The target was bacteriohemerythrin from an uncultured Cellulosilyticum species, possibly just one domain of it: MIQWKESYRIGVDIIDEQHKKLFDLAEEAEEMLELPEHSDKFDEIVEIVNELRDYVKYHFAEEEKILFEIQYSKFFKHKVAHNDFVDYIYKLDMDEIDRHQNDKILELLRALNDWLVEHVLVEDRQWSEVYKTKM

The starting design was a 76-residue, three-helix minibinder: QLKEKIYRLKREFRRERRKDPKFRQFLRVFRKLSKKLQPGSGETWRKFRKARRKVRRKFDKEFDKKLKKAIKKVKQ

The two are predicted to dock like this:
């Protein structure tokens, strides 16, 4: 169960709101599992994946601007992690997703949860502490 | 093979649903709105998402019933 919590704030308002949006997209994917197993979820899955693809690129670009501006010492490592996640999201096999909709939604949710826990709540918090000392 | 038949039934009913002019208009309107709301509007996004889901369920209801019947026949 993926849910935004106020304890997830890193203290950079524009980025915190973008993180909320990421959790909202994951929650929407989780809500599809509440639909009957026989229902065809493919069009809705495609919409969520496309929204995730677009928003992840937007969000990473905004975050990387901040990291570059403060000359964050781990900027390139952070950007590599961003690029790897974009690759994962863009390389999703939509034919396999269509064939195994519920199983693939669950797989996507686990990947999103693992990534959100590690990257957003740990890695982004680290750079936010540096940001606060410079602003 | 049963899994393959069910998969092809889903694709067939999906194509039929996509031909509905009201469903096509729903997709165009909400896709355009989704793009306008993408940056940073958490509460407005939540309201939009709920509205979109509610409308989509209305379109899906009758197609899901038909699909369930067709799957049940294939399993017999």
């Amino acid at each position: 169960m993926i849910q935004w919590k106020e304890s997830y704030r890193i203290g950079v308002d524009i980025i915190d709101e973008q993180h909320k949006k990421l959790f909202d997209l994951a929650e929407e994917a989780e809500e599809m599992l509440e639909l009957p197993e026989h229902s065809d979820k493919f069009d809705e899955i495609v919409e969520i994946v496309n929204e995730l693809r677009d928003y992840v690129k937007y969000h990473f670009a905004e975050e990387e601007k901040i990291l570059f501006e403060i000359q964050y010492s781990k900027f390139f490592k952070h950007k590599v992690a961003h690029n790897d996640f974009v690759d994962y999201i863009y390389k999703l096999d939509m034919d396999e997703i269509d064939r195994h909709q519920n199983d693939k939604i669950l797989e996507l949710l686990r990947a999103l949860n693992d990534w959100l826990v590690e990257h957003v709540l740990v890695e982004d918090r680290q750079w936010s502490e540096v940001y606060k000392t410079k602003m | 093979q049963l899994k393959e038949k069910i998969y092809r039934l889903k694709r067939e009913f999906r194509r039929e649903r996509r031909k509905d002019p009201k469903f096509r208009q729903f997709l165009r309107v909400f896709r355009k709105l989704s793009k306008k709301l993408q940056p940073g509007s958490g509460e407005t996004w939540r309201k939009f998402r709920k509205a979109r889901r509610k409308v989509r369920r209305k379109f899906d209801k009758e197609f899901d019933k038909k699909l369930k019947k067709a799957i049940k026949k294939v399993k017999q």

The site was a mostly helical, acidic surface that included target D24, E28, E31, D43, E44, E47, E51 and D98, plus a loop carrying S39 and D40. No affinities were measured, so every structure and outcome here is a prediction. Each mutant was made from the best binder so far, the baseline, and compared with it.

R56W replaced a helix 3 arginine that lay against target E44 and formed a salt bridge with E47. The prediction was a better binder, so this became the baseline. The tryptophan spread across target D43, E44 and E47, and binder L27 also settled against E47. Broader packing probably outweighed the lost charge pair.

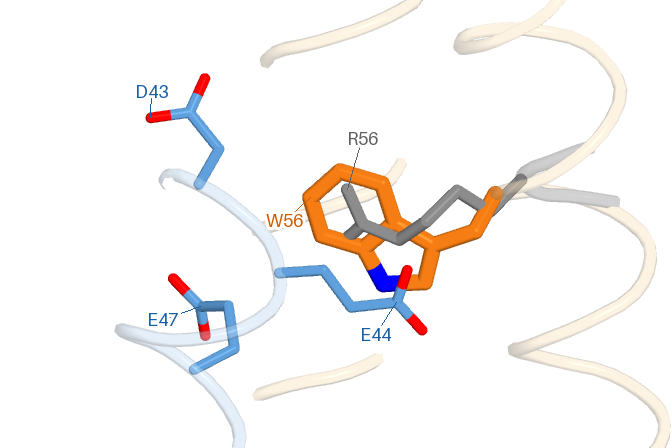
R56W beside target D43, E44 and E47, with the old side chain gray, the new one orange and target residues blue. The close-ups each come from a single predicted structure, whose polar contacts are dashed; only those that persist from model to model count as bonds in the text.

F23L changed a helix 2 phenylalanine that only grazed target D43. This mutant was predicted to associate less readily than the baseline. Leucine made no lasting contact, and binder R14 and F63 stopped packing against target D40. The ring may have helped position other interface residues.

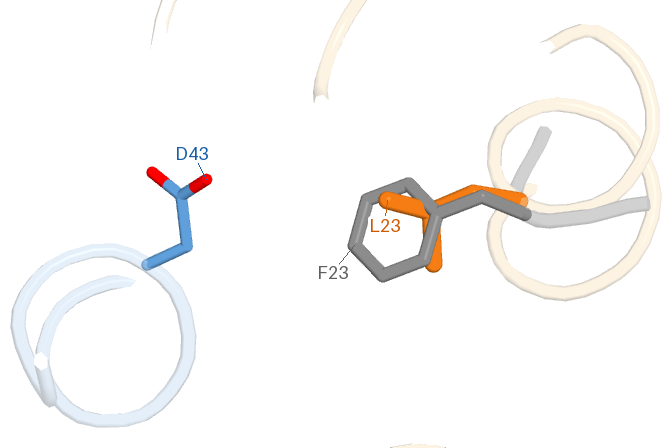
F23L near target D43.

F23P put proline at the same position, on the fringe of target D43. The computed result was a far looser binder. Proline had no steady partner, and binder R14 and L27 lost packing, although salt bridges appeared elsewhere. Besides removing the ring, proline probably strained the helix, since it cannot donate a backbone hydrogen bond.

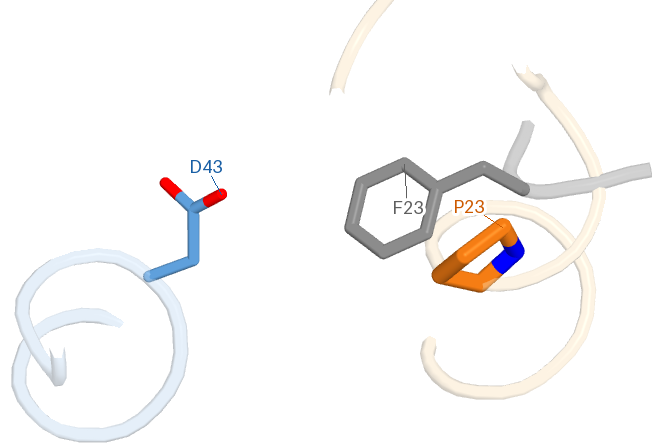
F23P near target D43.

R17V removed a helix 1 arginine paired with target D43. With valine swapped in, predicted binding was much weaker. Valine found no stable contact, the pose shifted, and binder L27 and Q38 came away from target E47 and Y55, respectively. The salt bridge may have helped hold the binder's orientation.

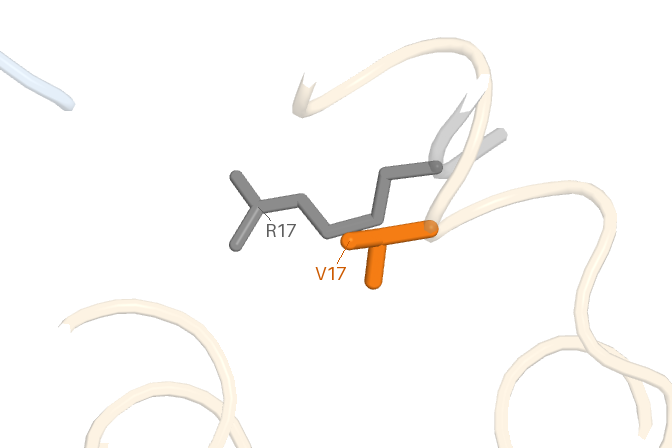
R17V, with the old binder laid onto the new pose.

R14N altered a helix 1 arginine that rested on target D40, F42 and D43 and bridged to both D40 and D98. It came out as a far worse predicted binder. No reliable pose emerged, so its contacts could not be read. A short, neutral amide presumably could not span the two acids.

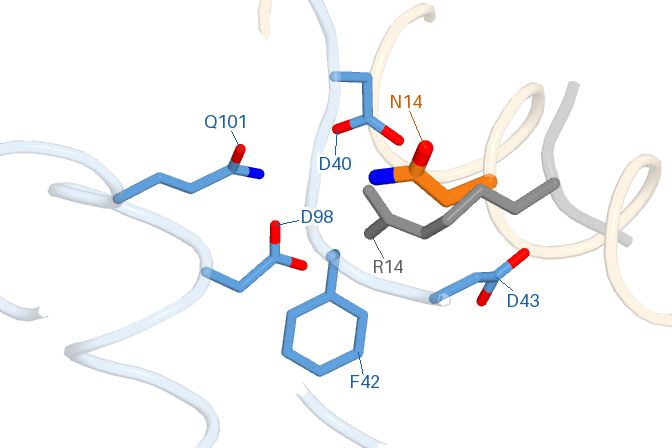
R14N laid onto the earlier pose, with target D40, F42, D43 and D98.

R53M replaced a helix 3 arginine that packed and paired with target E31. The mutant was expected to associate far less readily. Methionine only brushed target M32 and L35, and binder R57 lost its bridge to target E44. A long side chain without the charge was apparently not enough.

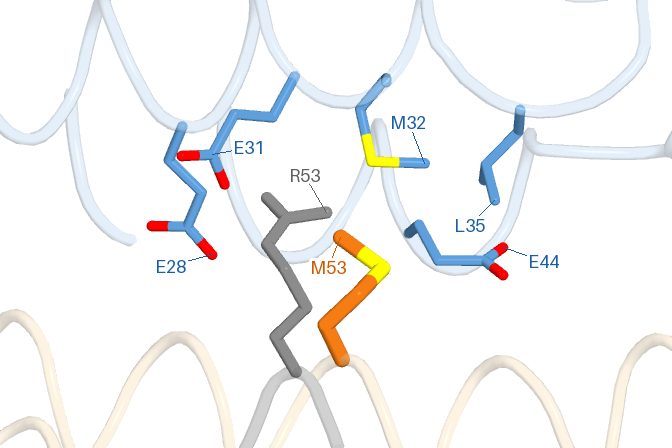
R53M among target E28, E31, M32 and L35.

P39K changed a helix 2 proline in faint contact with target Y55 and Y58. It was modelled as a tighter binder and joined R56W in the baseline. Lysine lay against target Y58, while binder R49 traded target E31 for E28 and E51, and binder R53 gained a bridge to E28. Both the longer reach and the rearranged charge pairs may have helped.

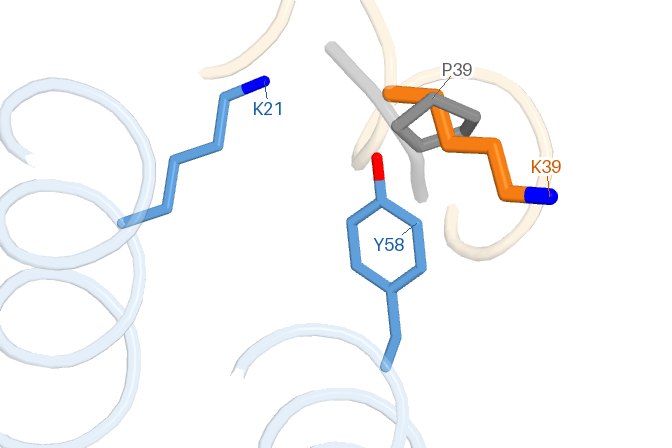
P39K with target K21 and Y58.

D64H altered a helix 3 aspartate that touched and hydrogen-bonded to target S39. With histidine swapped in, predicted binding stayed about the same, and the mutation was not kept. Histidine still touched S39 but bonded to the backbone of target D40 instead, plausibly an even trade.

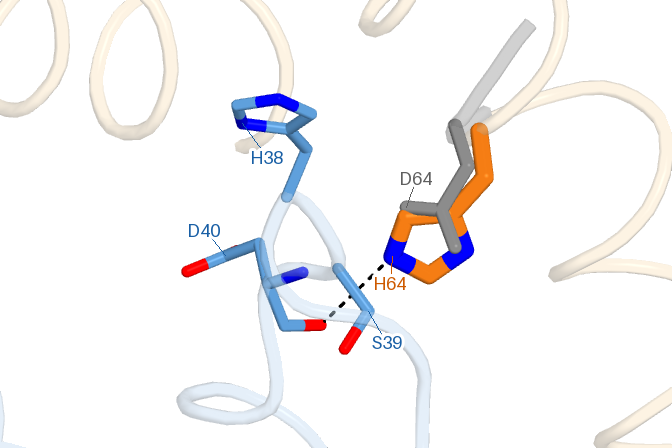
D64H beside target H38, S39 and D40.

Q38G stripped the side chain from a helix 2 glutamine that leaned on target Y55 and bonded through its own backbone to target K21. The prediction was a worse binder. The backbone bond survived, but the Y55 packing went, as did the salt bridges gained with P39K. Lost packing and glycine's flexibility could both have contributed.

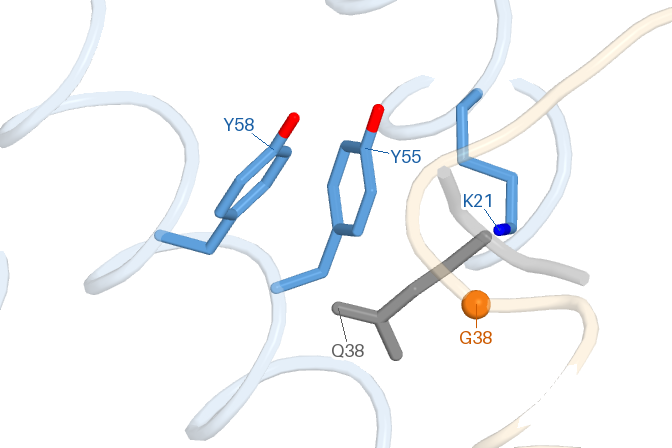
Q38G with target K21, Y55 and Y58.

R14F put a ring in place of the arginine that bridged target D40 and D98 and lay against F42 and D43. It was predicted to associate much less readily. Phenylalanine touched only D40, and binder E4 and Y7 lost contacts with target R99 and D98, respectively. Together with R14N, this suggested that the position needed charge and reach, which neither polarity nor bulk replaced.

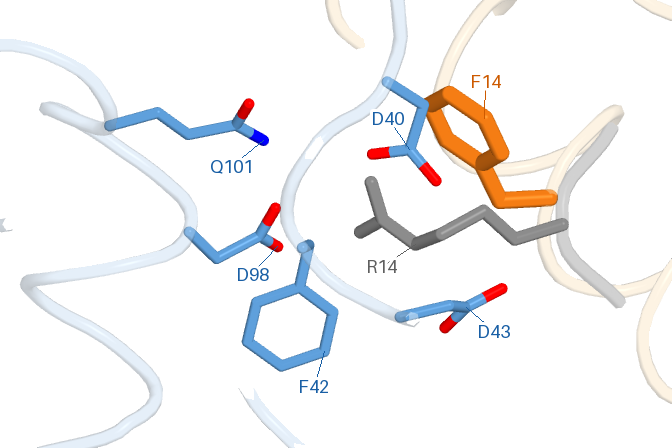
R14F among target D40, F42, D43 and D98.

D64N neutralized the aspartate that bonded to target S39. The mutant was computed to bind about as tightly as the baseline. Like histidine, asparagine stayed against S39 and bonded to the target's D40 backbone, so the negative charge seemed dispensable.

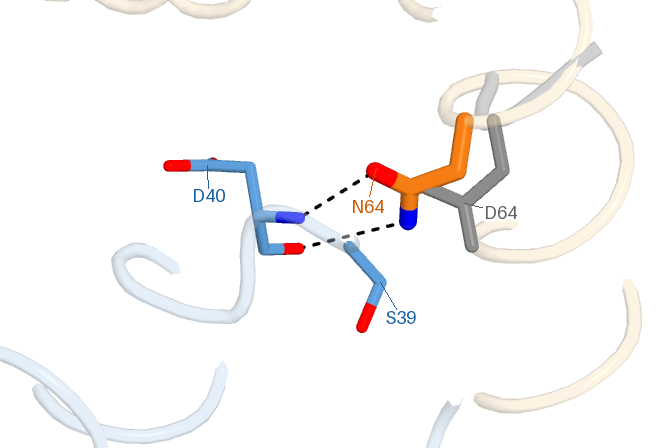
D64N beside target S39 and D40.

Y7F took the hydroxyl off a helix 1 tyrosine resting on target D98 and R99. The swap left expected binding essentially unchanged. Phenylalanine kept both contacts, which suggested that the ring did the work. A new bridge from binder R11 to target D95 brought no evident benefit.

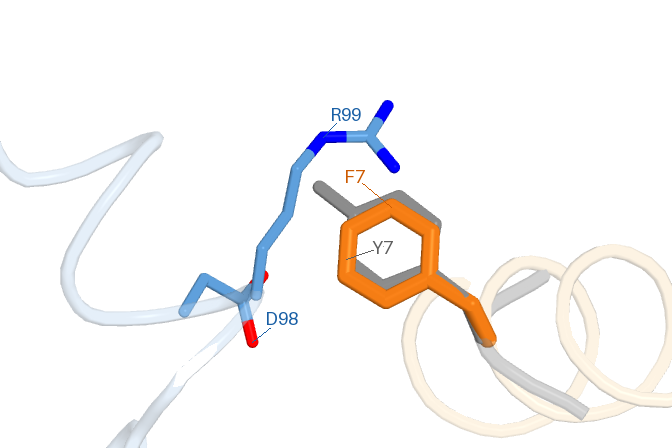
Y7F against target D98 and R99.

S34Y enlarged a helix 2 serine that hydrogen-bonded to target E51. It was predicted to be a neutral change. Tyrosine packed against target E51 and D54 and bonded to D54 and the backbones of E51 and Y55. Binder K35 and Q38 also engaged target D54, while binder W56 lost target E47. The contacts did not explain why these additions brought no net gain.

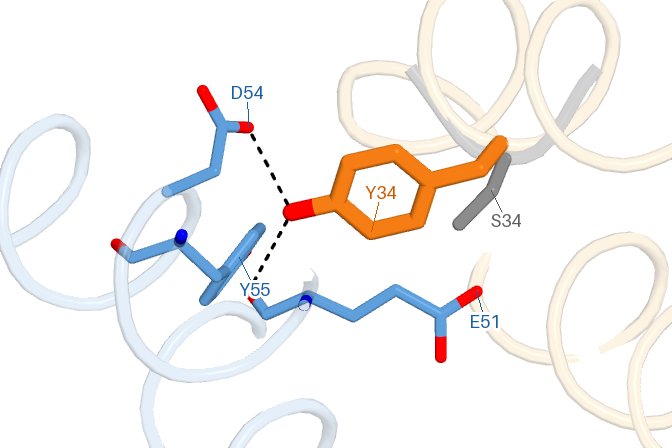
S34Y with target E51, D54 and Y55.

L67M changed a helix 3 leucine that scarcely reached target D40. The modelled mutant associated about as readily as the baseline. Methionine had no persistent contact, so the position was probably too peripheral for this substitution to matter.

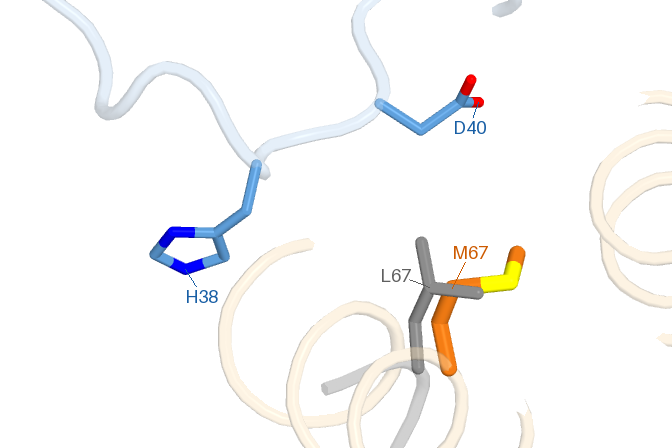
L67M near target H38 and D40.

R49K, still on the R56W+P39K baseline, replaced a helix 3 arginine that bridged target E28 and E51. The result was a looser predicted binder. Lysine turned to target D24, touching it and bonding to its backbone, and both bridges disappeared. Charge alone seemed insufficient, perhaps because arginine's broad guanidinium group engages two carboxylates more easily.

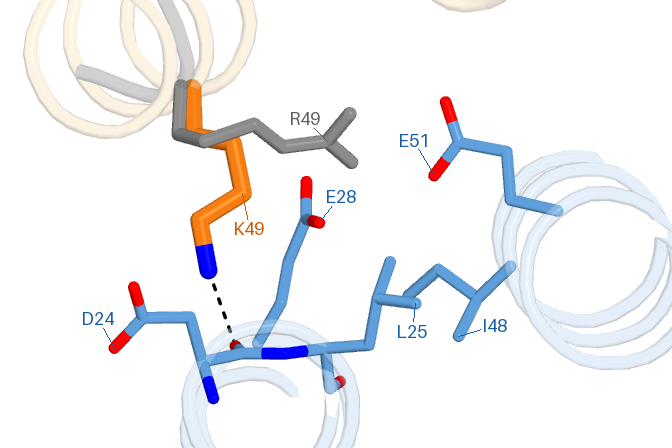
R49K among target D24, E28 and E51.

R52A truncated the other helix 3 arginine paired with target E28 and E51. With alanine swapped in, computed binding was far weaker. Alanine held no contact, and binder R57 lost target L35 and E44. The arginine had probably anchored this stretch of helix.

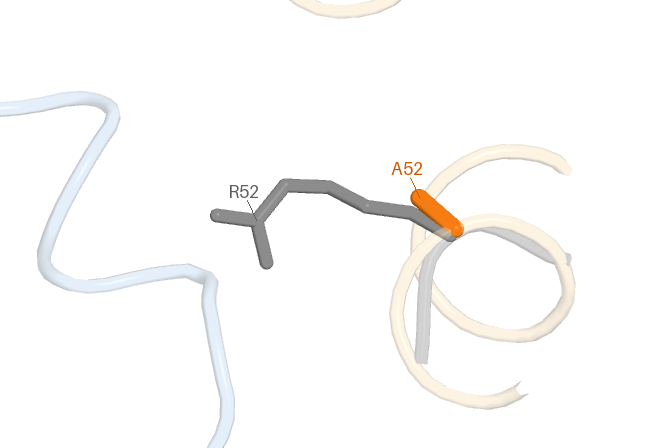
R52A, with the old binder laid onto the new pose.

K39F exchanged the lysine introduced earlier, which lay against target Y58. The prediction was a neutral change, and lysine stayed. Phenylalanine packed against the same tyrosine, suggesting that reaching Y58, or simply replacing proline, mattered more than charge.

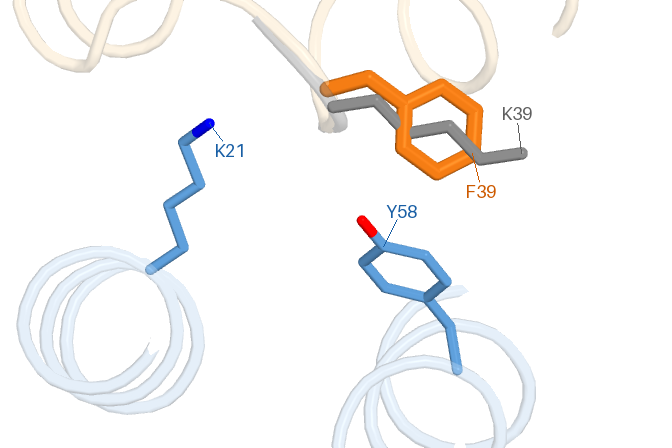
K39F with target K21 and Y58.

R57L replaced a helix 3 arginine that touched target L35 and paired with E44. It was expected to associate about as readily as the baseline. Leucine merely skimmed L35 and the bridge was gone, so this charge pair apparently added little overall.

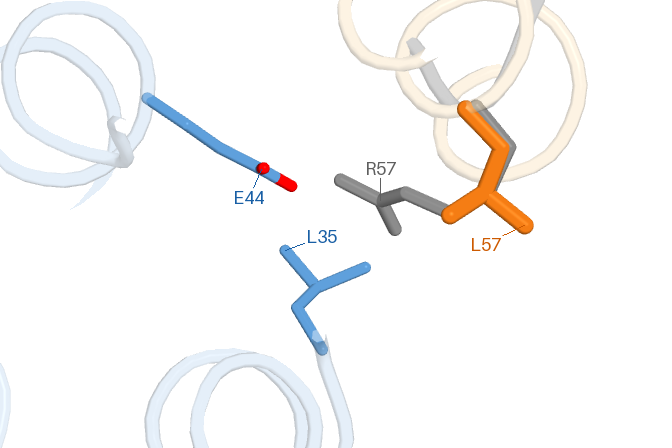
R57L near target L35 and E44.

R52L put a branched hydrophobic side chain in place of the arginine bridging target E28 and E51. It was modelled as a looser binder. Leucine made no steady contact, and binder W45 lost its hold on target K21 and D24. As with alanine, the missing bridges were the likely cause, though the contacts did not explain the smaller penalty.

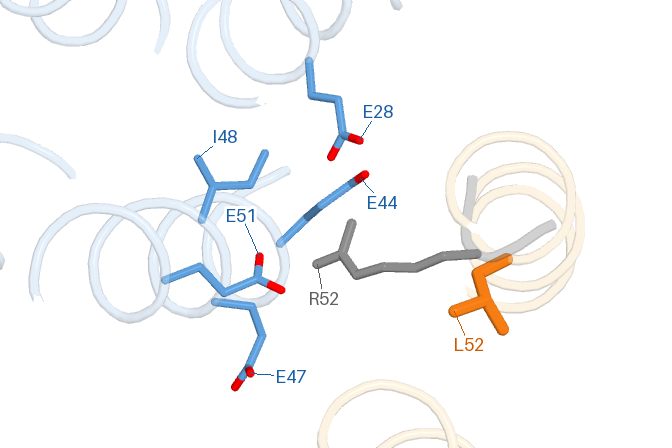
R52L among target E28, E44, E47, I48 and E51.

The best design was R56W+P39K, predicted to bind far better than the start, with a confidently modelled interface: QLKEKIYRLKREFRRERRKDPKFRQFLRVFRKLSKKLQKGSGETWRKFRKARRKVWRKFDKEFDKKLKKAIKKVKQ

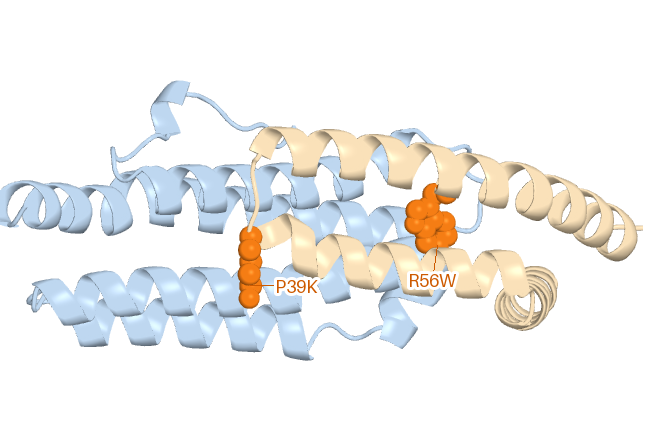
The final complex, with the target pale blue, the binder pale orange and R56W+P39K as orange spheres.

Overall, the predictions favored arginines placed to meet the target's acids. Binder R14 spanned target D40 and D98, binder R17 met target D43, binder R49 and R52 shared target E28 and E51, and binder R53 reached target E28 and E31. Around these, they favored packing: tryptophan at binder position 56 across target D43, E44 and E47, glutamine at binder 38 against target Y55, and lysine or phenylalanine at binder 39 against target Y58.

The changes to avoid were neutral residues at binder positions 14, 17, 52 and 53, lysine at 49, glycine at 38, and leucine or proline in place of F23, despite its slight contact. Binder positions 7, 34, 57, 64 and 67 tolerated the mutations tried without improving. Even on this acidic surface, predicted binding seemed to depend more on where the positive charges sat than on how many there were.